# Editing a minibinder against a bacterial nucleotidyl transferase domain protein

The target is a bacterial polymerase nucleotidyl transferase domain-containing protein: MSVPEVFHRITSALGEAGIAYMLTGSFASAYYGTPRTTQDFDLVIAATAEQLRTFVQRLSKDEYYVDLDTALEAHKRQSLFNVVDMATGWKIDLIIRKSRPFSEEEFRRRKLIVLQGSPLFVASAEDVVVSKLEWAKLARSQRHIEDVASVLRIGWDSLDRAYLEKWILELRIEAEWKDARRAAGLPE

The starting design is a 66-residue minibinder: VIEQMKNVLYIFEKHMKEDAKTLKSIRDNGFTGKELVIDFFTKVYVSSRSYIKAFLPLFRKEKREQ

Predicted starting complex, target first:
Amino acid sequence: MSVPEVFHRITSALGEAGIAYMLTGSFASAYYGTPRTTQDFDLVIAATAEQLRTFVQRLSKDEYYVDLDTALEAHKRQSLFNVVDMATGWKIDLIIRKSRPFSEEEFRRRKLIVLQGSPLFVASAEDVVVSKLEWAKLARSQRHIEDVASVLRIGWDSLDRAYLEKWILELRIEAEWKDARRAAGLPE
Amino acid sequence: VIEQMKNVLYIFEKHMKEDAKTLKSIRDNGFTGKELVIDFFTKVYVSSRSYIKAFLPLFRKEKREQ
Repeated sequence: MSVPEVFHRITSALGEAGIAYMLTGSFASAYYGTPRTTQDFDLVIAATAEQLRTFVQRLSKDEYYVDLDTALEAHKRQSLFNVVDMATGWKIDLIIRKSRPFSEEEFRRRKLIVLQGSPLFVASAEDVVVSKLEWAKLARSQRHIEDVASVLRIGWDSLDRAYLEKWILELRIEAEWKDARRAAGLPE
Repeated sequence: VIEQMKNVLYIFEKHMKEDAKTLKSIRDNGFTGKELVIDFFTKVYVSSRSYIKAFLPLFRKEKREQ
């Protein structure tokens, strides 16, 4: 099963249930930066409990593992649940949008793109940078810093720098931002 | 069925290795960003449960067909 096919199946099911979504995480950073293979698929969603019920019920139990009780608990707690493609082991993380200001802002700013002929909502490049820097703070991982550096090398001239700096300050990720700019070969 | 079982275990192992790196970082560098630490442990728990629950029906199906 190819990457576009799985995207289409899951995003089509979300659309049929009326669920707004935003692709983020490693796949999104690879879209804006240097392409790399990932089998991890992170979708932020904004849904009601009833929409989640419809979504889970429409997925084939022969092809996918998903648990309705876990999905409903995720909705209640603003956490996550998974869909696992049992043929390939691909995991799709369905992340409930949090109520904090950055999470609402990034969701509002999501972009419609066309990937291999299919429409797909993705986080903006700036918002991918910010979210990856938050994870870099937790993990202290060169992987997250390099993902950001890749986006900066390719897109620096088009990024909204004032927007980035506002959220970097508010989320207290200045050190991670400095590390990523150094990795990208940028001044300051 | 056996190939599906191998695929699920391979990807689960891959995710566990990545999560272990994050755990080591938290252990070595402290508990900065409490909400992110909670999110990380929630992710680990939910993902691990999902892989186990995806695997067991495949294992039972293969055992029955033998």

Two binder helices cover the site. They lie across target strands bearing Leu80, Asn82, Val84 and Lys91, flanked by loops bearing Tyr65 and Met86, and reach a target helix bearing Trp135 and Leu138. All structures and binding changes here are computed, and none is confirmed by measurement.

## Step 1: V46I/A54G

Problem: In binder helix 2, Val46 grazes target Thr70, Leu80, Phe81 and Asn82, while Ala54 rests against target Tyr65, Val84 and Met86. What happens when the first grows and the second loses its side chain?

Solution: Predicted binding is greatly reduced, and the start remains the running best. The model cannot place the variant reliably. Glycine may cost both packing and helix stability, but the two edits' effects cannot be separated.

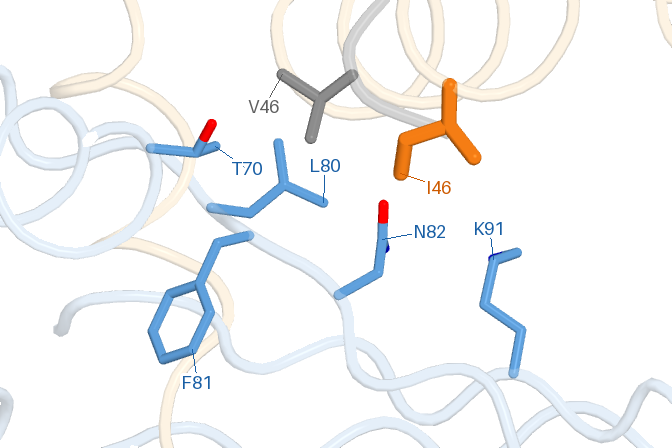
V46I, overlaid on the earlier pose near target Thr70, Leu80, Phe81 and Asn82, with the old side chain gray, the new one orange and target residues blue. Here and below, any dashes link polar atoms that lie close in one sampled model; the text goes by what most predictions agree on, which may be fewer bonds.

## Step 2: F40L/A54Y

Problem: In binder helix 2, Phe40 lies against target Trp135 and Leu138, and Ala54 against target Tyr65, Val84 and Met86. How does the design respond to losing one ring and gaining another?

Solution: It is far less likely to bind, by the model, and both edits are dropped. No dependable pose emerges. Tyrosine may be too bulky for alanine's space, or leucine may cover the target helix less well.

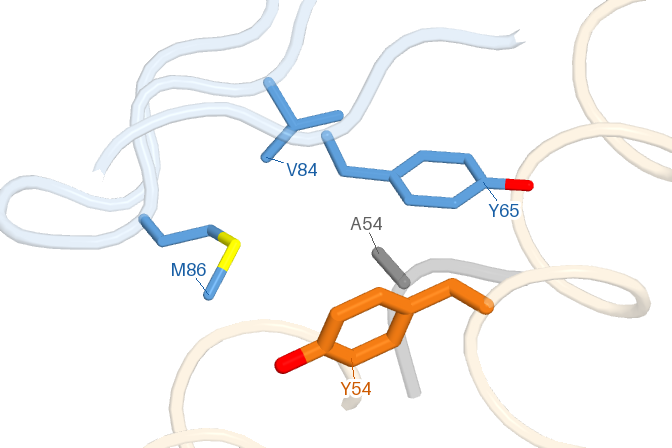
A54Y beside target Tyr65, Val84 and Met86.

## Step 3: N29A

Problem: Binder Asn29, in helix 1, leans on target Arg140. What does trimming it to alanine do?

Solution: The edit is computed to be highly unfavorable, so the start stays. The binder's placement becomes uncertain, a larger effect than that contact readily explains.

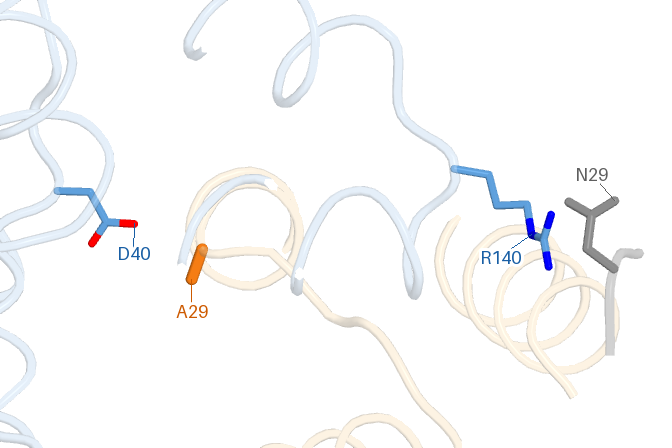
N29A, overlaid on the earlier pose near target Asp40 and Arg140.

## Step 4: S25G

Problem: Binder Ser25, in helix 1, touches target Ala139 and hydrogen-bonds to its backbone. What follows from removing the side chain?

Solution: The modelled interaction gets stronger, and S25G joins the running best. Gly25 only brushes target Leu138 and Ala139, but binder Asn29 gains a hydrogen bond to the backbone of target Lys137. Removing serine may let the helix settle into a better fit.

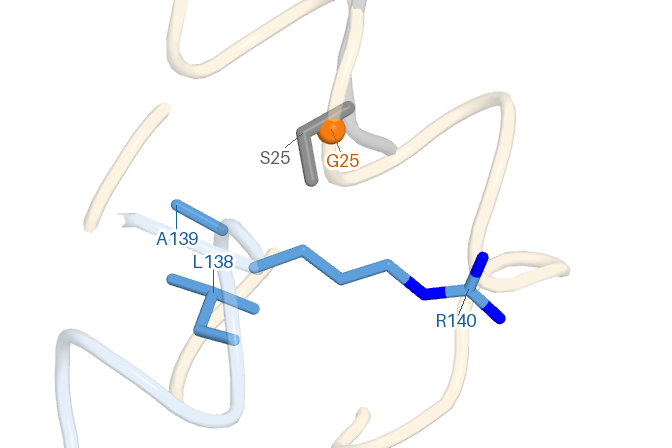
S25G beside target Leu138, Ala139 and Arg140.

## Step 5: Y10R

Problem: Binder Tyr10, in helix 1, makes glancing contact with target Gln39. How does a positively charged arginine fare here?

Solution: Predicted binding is essentially unchanged, and Tyr10 stays. Arg10 finds no lasting partner. Binder Phe55 gains contact with target Val84 and Met86, while binder Asn7 loses its hold on target Ala87 and Thr88. These shifts may offset each other.

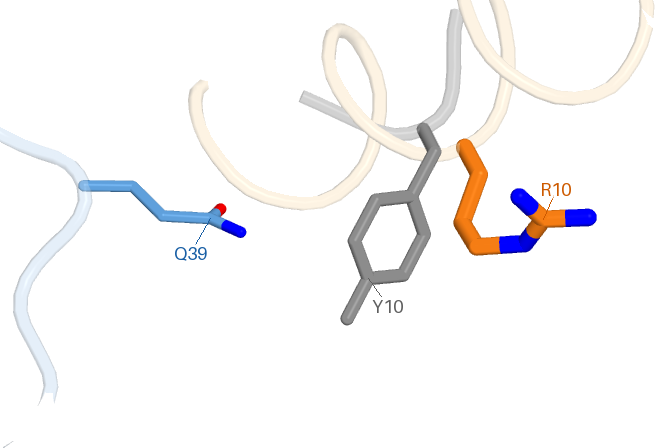
Y10R beside target Gln39.

## Step 6: P57K

Problem: Binder Pro57 sits in helix 2 without any persistent target contact. What does lysine do in its place?

Solution: The edit is expected to enhance affinity greatly and is carried forward with S25G. Lys57 hydrogen-bonds to the backbone of target Lys61 and lies against target Met86. Binder Gln4 also picks up contact with target Met86, and binder Ser47 a hydrogen bond to target Asn82. Lysine's long nonpolar stem and polar tip probably suit this spot, and removing proline may also steady the helix.

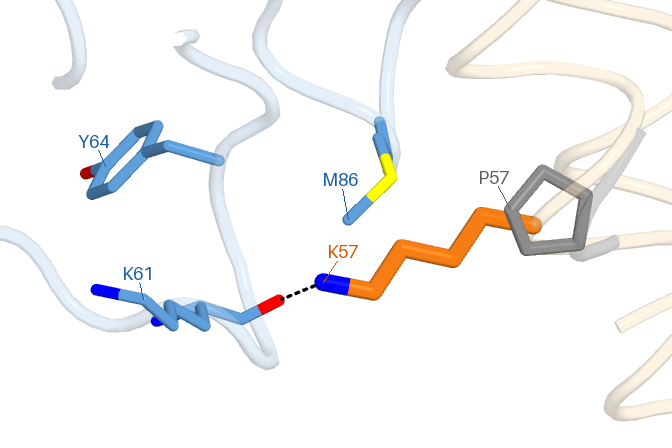
P57K beside target Lys61, Tyr64 and Met86.

## Step 7: S47N

Problem: Binder Ser47, in helix 2, hydrogen-bonds to target Asn82 and touches target Lys91. What is the effect of a larger polar side chain?

Solution: The modelled interaction gets weaker, so serine stays. Asn47 keeps both contacts, and binder Val46 reaches target Phe81. However, binder Ser50 and Ala54 lose their packing against target Asn82 and Val84, respectively. The extra bulk may nudge the next turns of the helix away from the target.

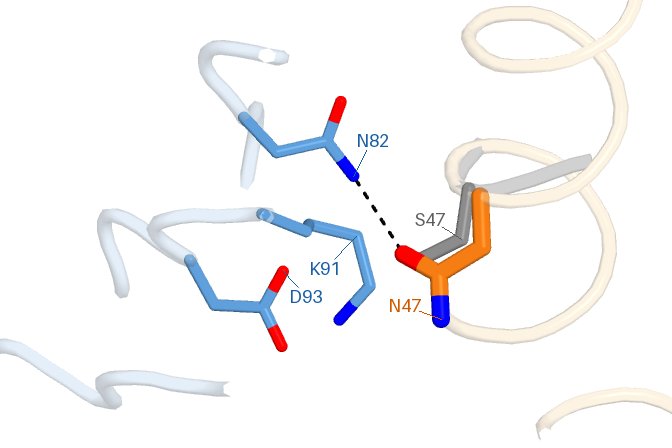
S47N beside target Asn82, Lys91 and Asp93.

## Step 8: F41P

Problem: Binder Phe41, in helix 2, has no regular partner on the target. What happens when it becomes proline?

Solution: By the model, the variant is much less likely to bind, and it is discarded. It has no trustworthy placement. Proline lacks the backbone hydrogen that a helix needs for bonding, so it probably distorts helix 2, and losing the ring may loosen the binder's own packing.

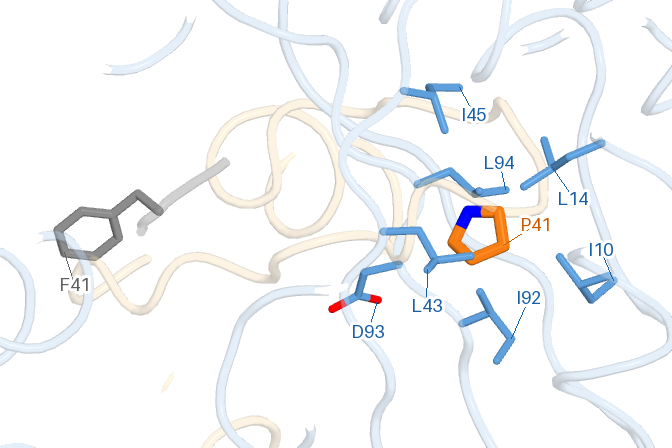
F41P, overlaid on the earlier pose, with target residues including Ile92, Asp93 and Leu94.

## Step 9: L36M

Problem: Binder Leu36, in helix 2, nestles against target Glu134, Trp135 and Leu138. How does the more flexible methionine compare?

Solution: The edit is computed to be roughly neutral, and the running best keeps leucine. Met36 touches the same residues, suggesting that this patch accepts either hydrophobic side chain.

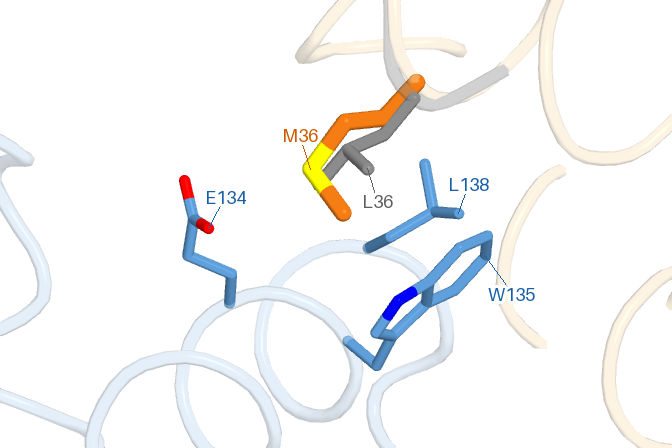
L36M beside target Glu134, Trp135 and Leu138.

## Step 10: K14T/S50V

Problem: Binder Lys14, in helix 1, hydrogen-bonds to target Gln39. Binder Ser50, in helix 2, touches target Tyr65 and Asn82 and hydrogen-bonds to the latter. What do two branched replacements do?

Solution: Together they are expected to reduce affinity, and neither is kept. Thr14 loses hold of the target. Val50 extends its packing to target Val84, but its side chain cannot hydrogen-bond. Elsewhere, gains include a salt bridge from binder Lys53 to target Asp67, while binder Val8, Thr22 and Leu36 each lose some packing. The missing hydrogen bonds may outweigh the gains, though neither edit can be blamed alone.

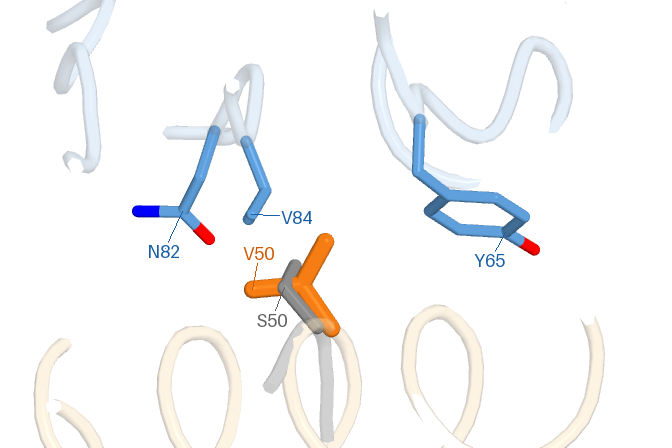
S50V beside target Tyr65, Asn82 and Val84.

## Step 11: Q4W

Problem: Binder Gln4, early in helix 1, rests on target Met86 and Ala87. How does a large aromatic side chain behave against this loop?

Solution: The modelled interaction gets much weaker, and glutamine stays. Trp4 hydrogen-bonds to the backbone of target Met86 and touches target Thr88 and Gly89, while binder Lys57 gains a bond to the backbone of target Tyr64. But binder Asn7 loses target Ala87 and Thr88, and binder Val8 loses target Met86. Tryptophan seems to displace its neighbors from the loop, although Asn7's contacts also vanish in step 5 at little net cost.

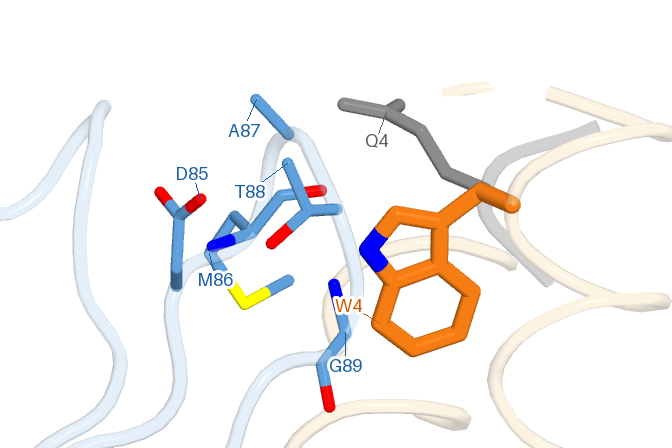
Q4W beside target Met86, Ala87, Thr88 and Gly89.

## Step 12: V37M/D39Q

Problem: In binder helix 2, Val37 touches target Leu138, and Asp39 forms a salt bridge with target Lys98. What comes of lengthening one and neutralizing the other?

Solution: Predicted binding is about the same, so the pair is not adopted. Met37 still touches target Leu138, and Gln39 trades the salt bridge for contact with target Trp135. Other contacts shift, and binder Asn29 loses its bond to target Lys137. The salt bridge appears replaceable, at least alongside V37M.

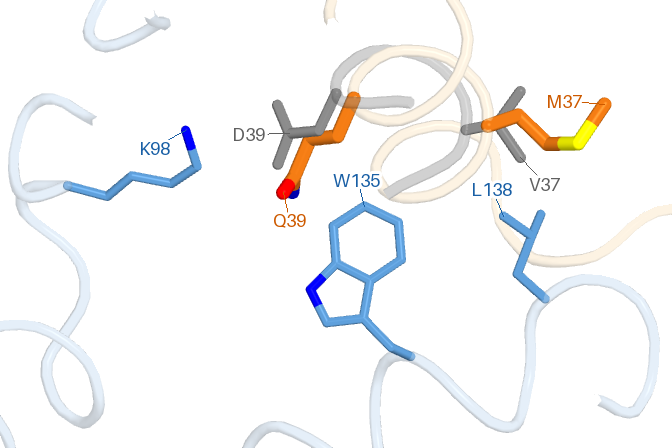
V37M/D39Q beside target Lys98, Trp135 and Leu138.

## Step 13: N29A

Problem: Binder Asn29 now hydrogen-bonds to the backbone of target Lys137 and to target Arg140, against which it also rests. What does alanine do in the S25G/P57K background?

Solution: The modelled interaction holds about level, and asparagine stays. Ala29 touches target Arg140 without the hydrogen bonds, and binder Thr22 loses target Ala139. The contrast with step 3 suggests that the retained edits anchor the binder well enough to absorb the loss.

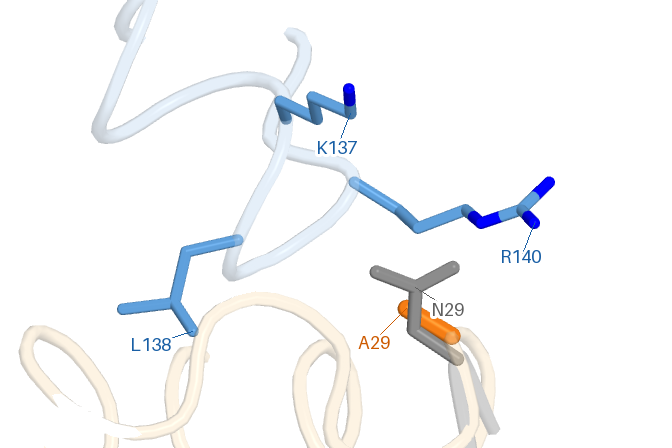
N29A beside target Lys137, Leu138 and Arg140.

## Step 14: G33D

Problem: Binder Gly33, in the loop between the helices, skims target Leu138. What does a negative charge do here?

Solution: Expected affinity hardly changes, and glycine remains. Asp33 forms a salt bridge with target Lys137, but binder Asn29 loses its bond to that residue's backbone, and nearby packing rearranges. A surface salt bridge may add little because water competes for both charges.

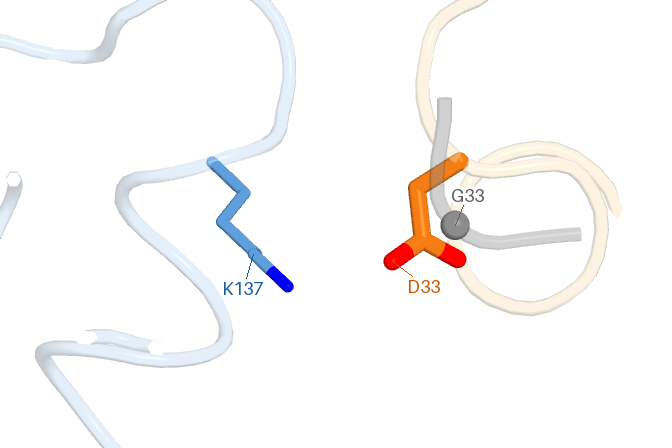
G33D beside target Lys137.

## Step 15: I11M/L36M

Problem: Binder Ile11, in helix 1, touches target Gln39 and Gly89, while binder Leu36 meets target Glu134, Trp135 and Leu138. What happens with methionine at both positions?

Solution: Predicted binding is improved, and both edits enter the running best. Each methionine keeps its predecessor's partners, so the contacts do not explain the gain. Because L36M alone is neutral in step 9, the benefit probably comes from I11M or from the combination, perhaps through the closer fit of an unbranched chain.

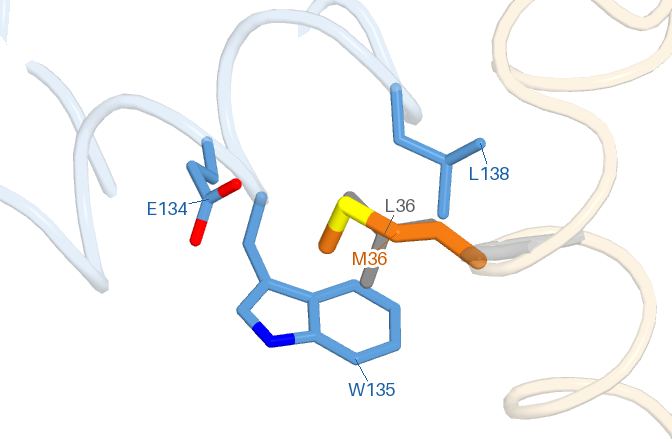
L36M beside target Glu134, Trp135 and Leu138.

## The final design: I11M/S25G/L36M/P57K

The overall best is far more likely to bind than the start, by the model, and its interface is confidently predicted.

Its sequence is: VIEQMKNVLYMFEKHMKEDAKTLKGIRDNGFTGKEMVIDFFTKVYVSSRSYIKAFLKLFRKEKREQ

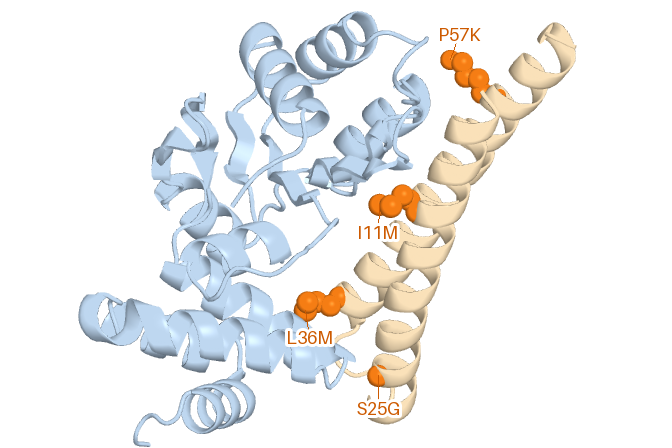
The final complex, with the target pale blue, the binder pale orange and the side chains that differ from the start as orange spheres.

## What does this target want from a binder?

Along the target's strands and their flanking loops, the predictions favor small binder side chains: Ser47 and Ser50 to hydrogen-bond with target Asn82, and Ala54 to fit against target Tyr65, Val84 and Met86. The evidence for positions 50 and 54 comes only from paired edits. Binder Tyr51, never edited, covers target Val84 and Lys91. The largest predicted gain comes from replacing binder Pro57 with lysine, which reaches target Lys61 and Met86.

At the target loop around Met86, the predictions favor binder Gln4 over tryptophan, with binder Asn7 bonding to the target backbone. Nearby, a flexible Met11 and a hydrogen-bonding Lys14 on the binder meet target Gln39.

At target Trp135 and Leu138, the favored design supplies hydrophobic cover from binder Ile26, Phe40 and either leucine or methionine at 36. Glycine is preferred to serine at binder position 25, while binder Asn29 adds hydrogen bonds and seems less critical once other contacts improve.

The predictions argue against proline within helix 2, tryptophan at binder position 4 and asparagine at 47. They also give little reward for a new salt bridge or extra packing when existing contacts are lost in exchange.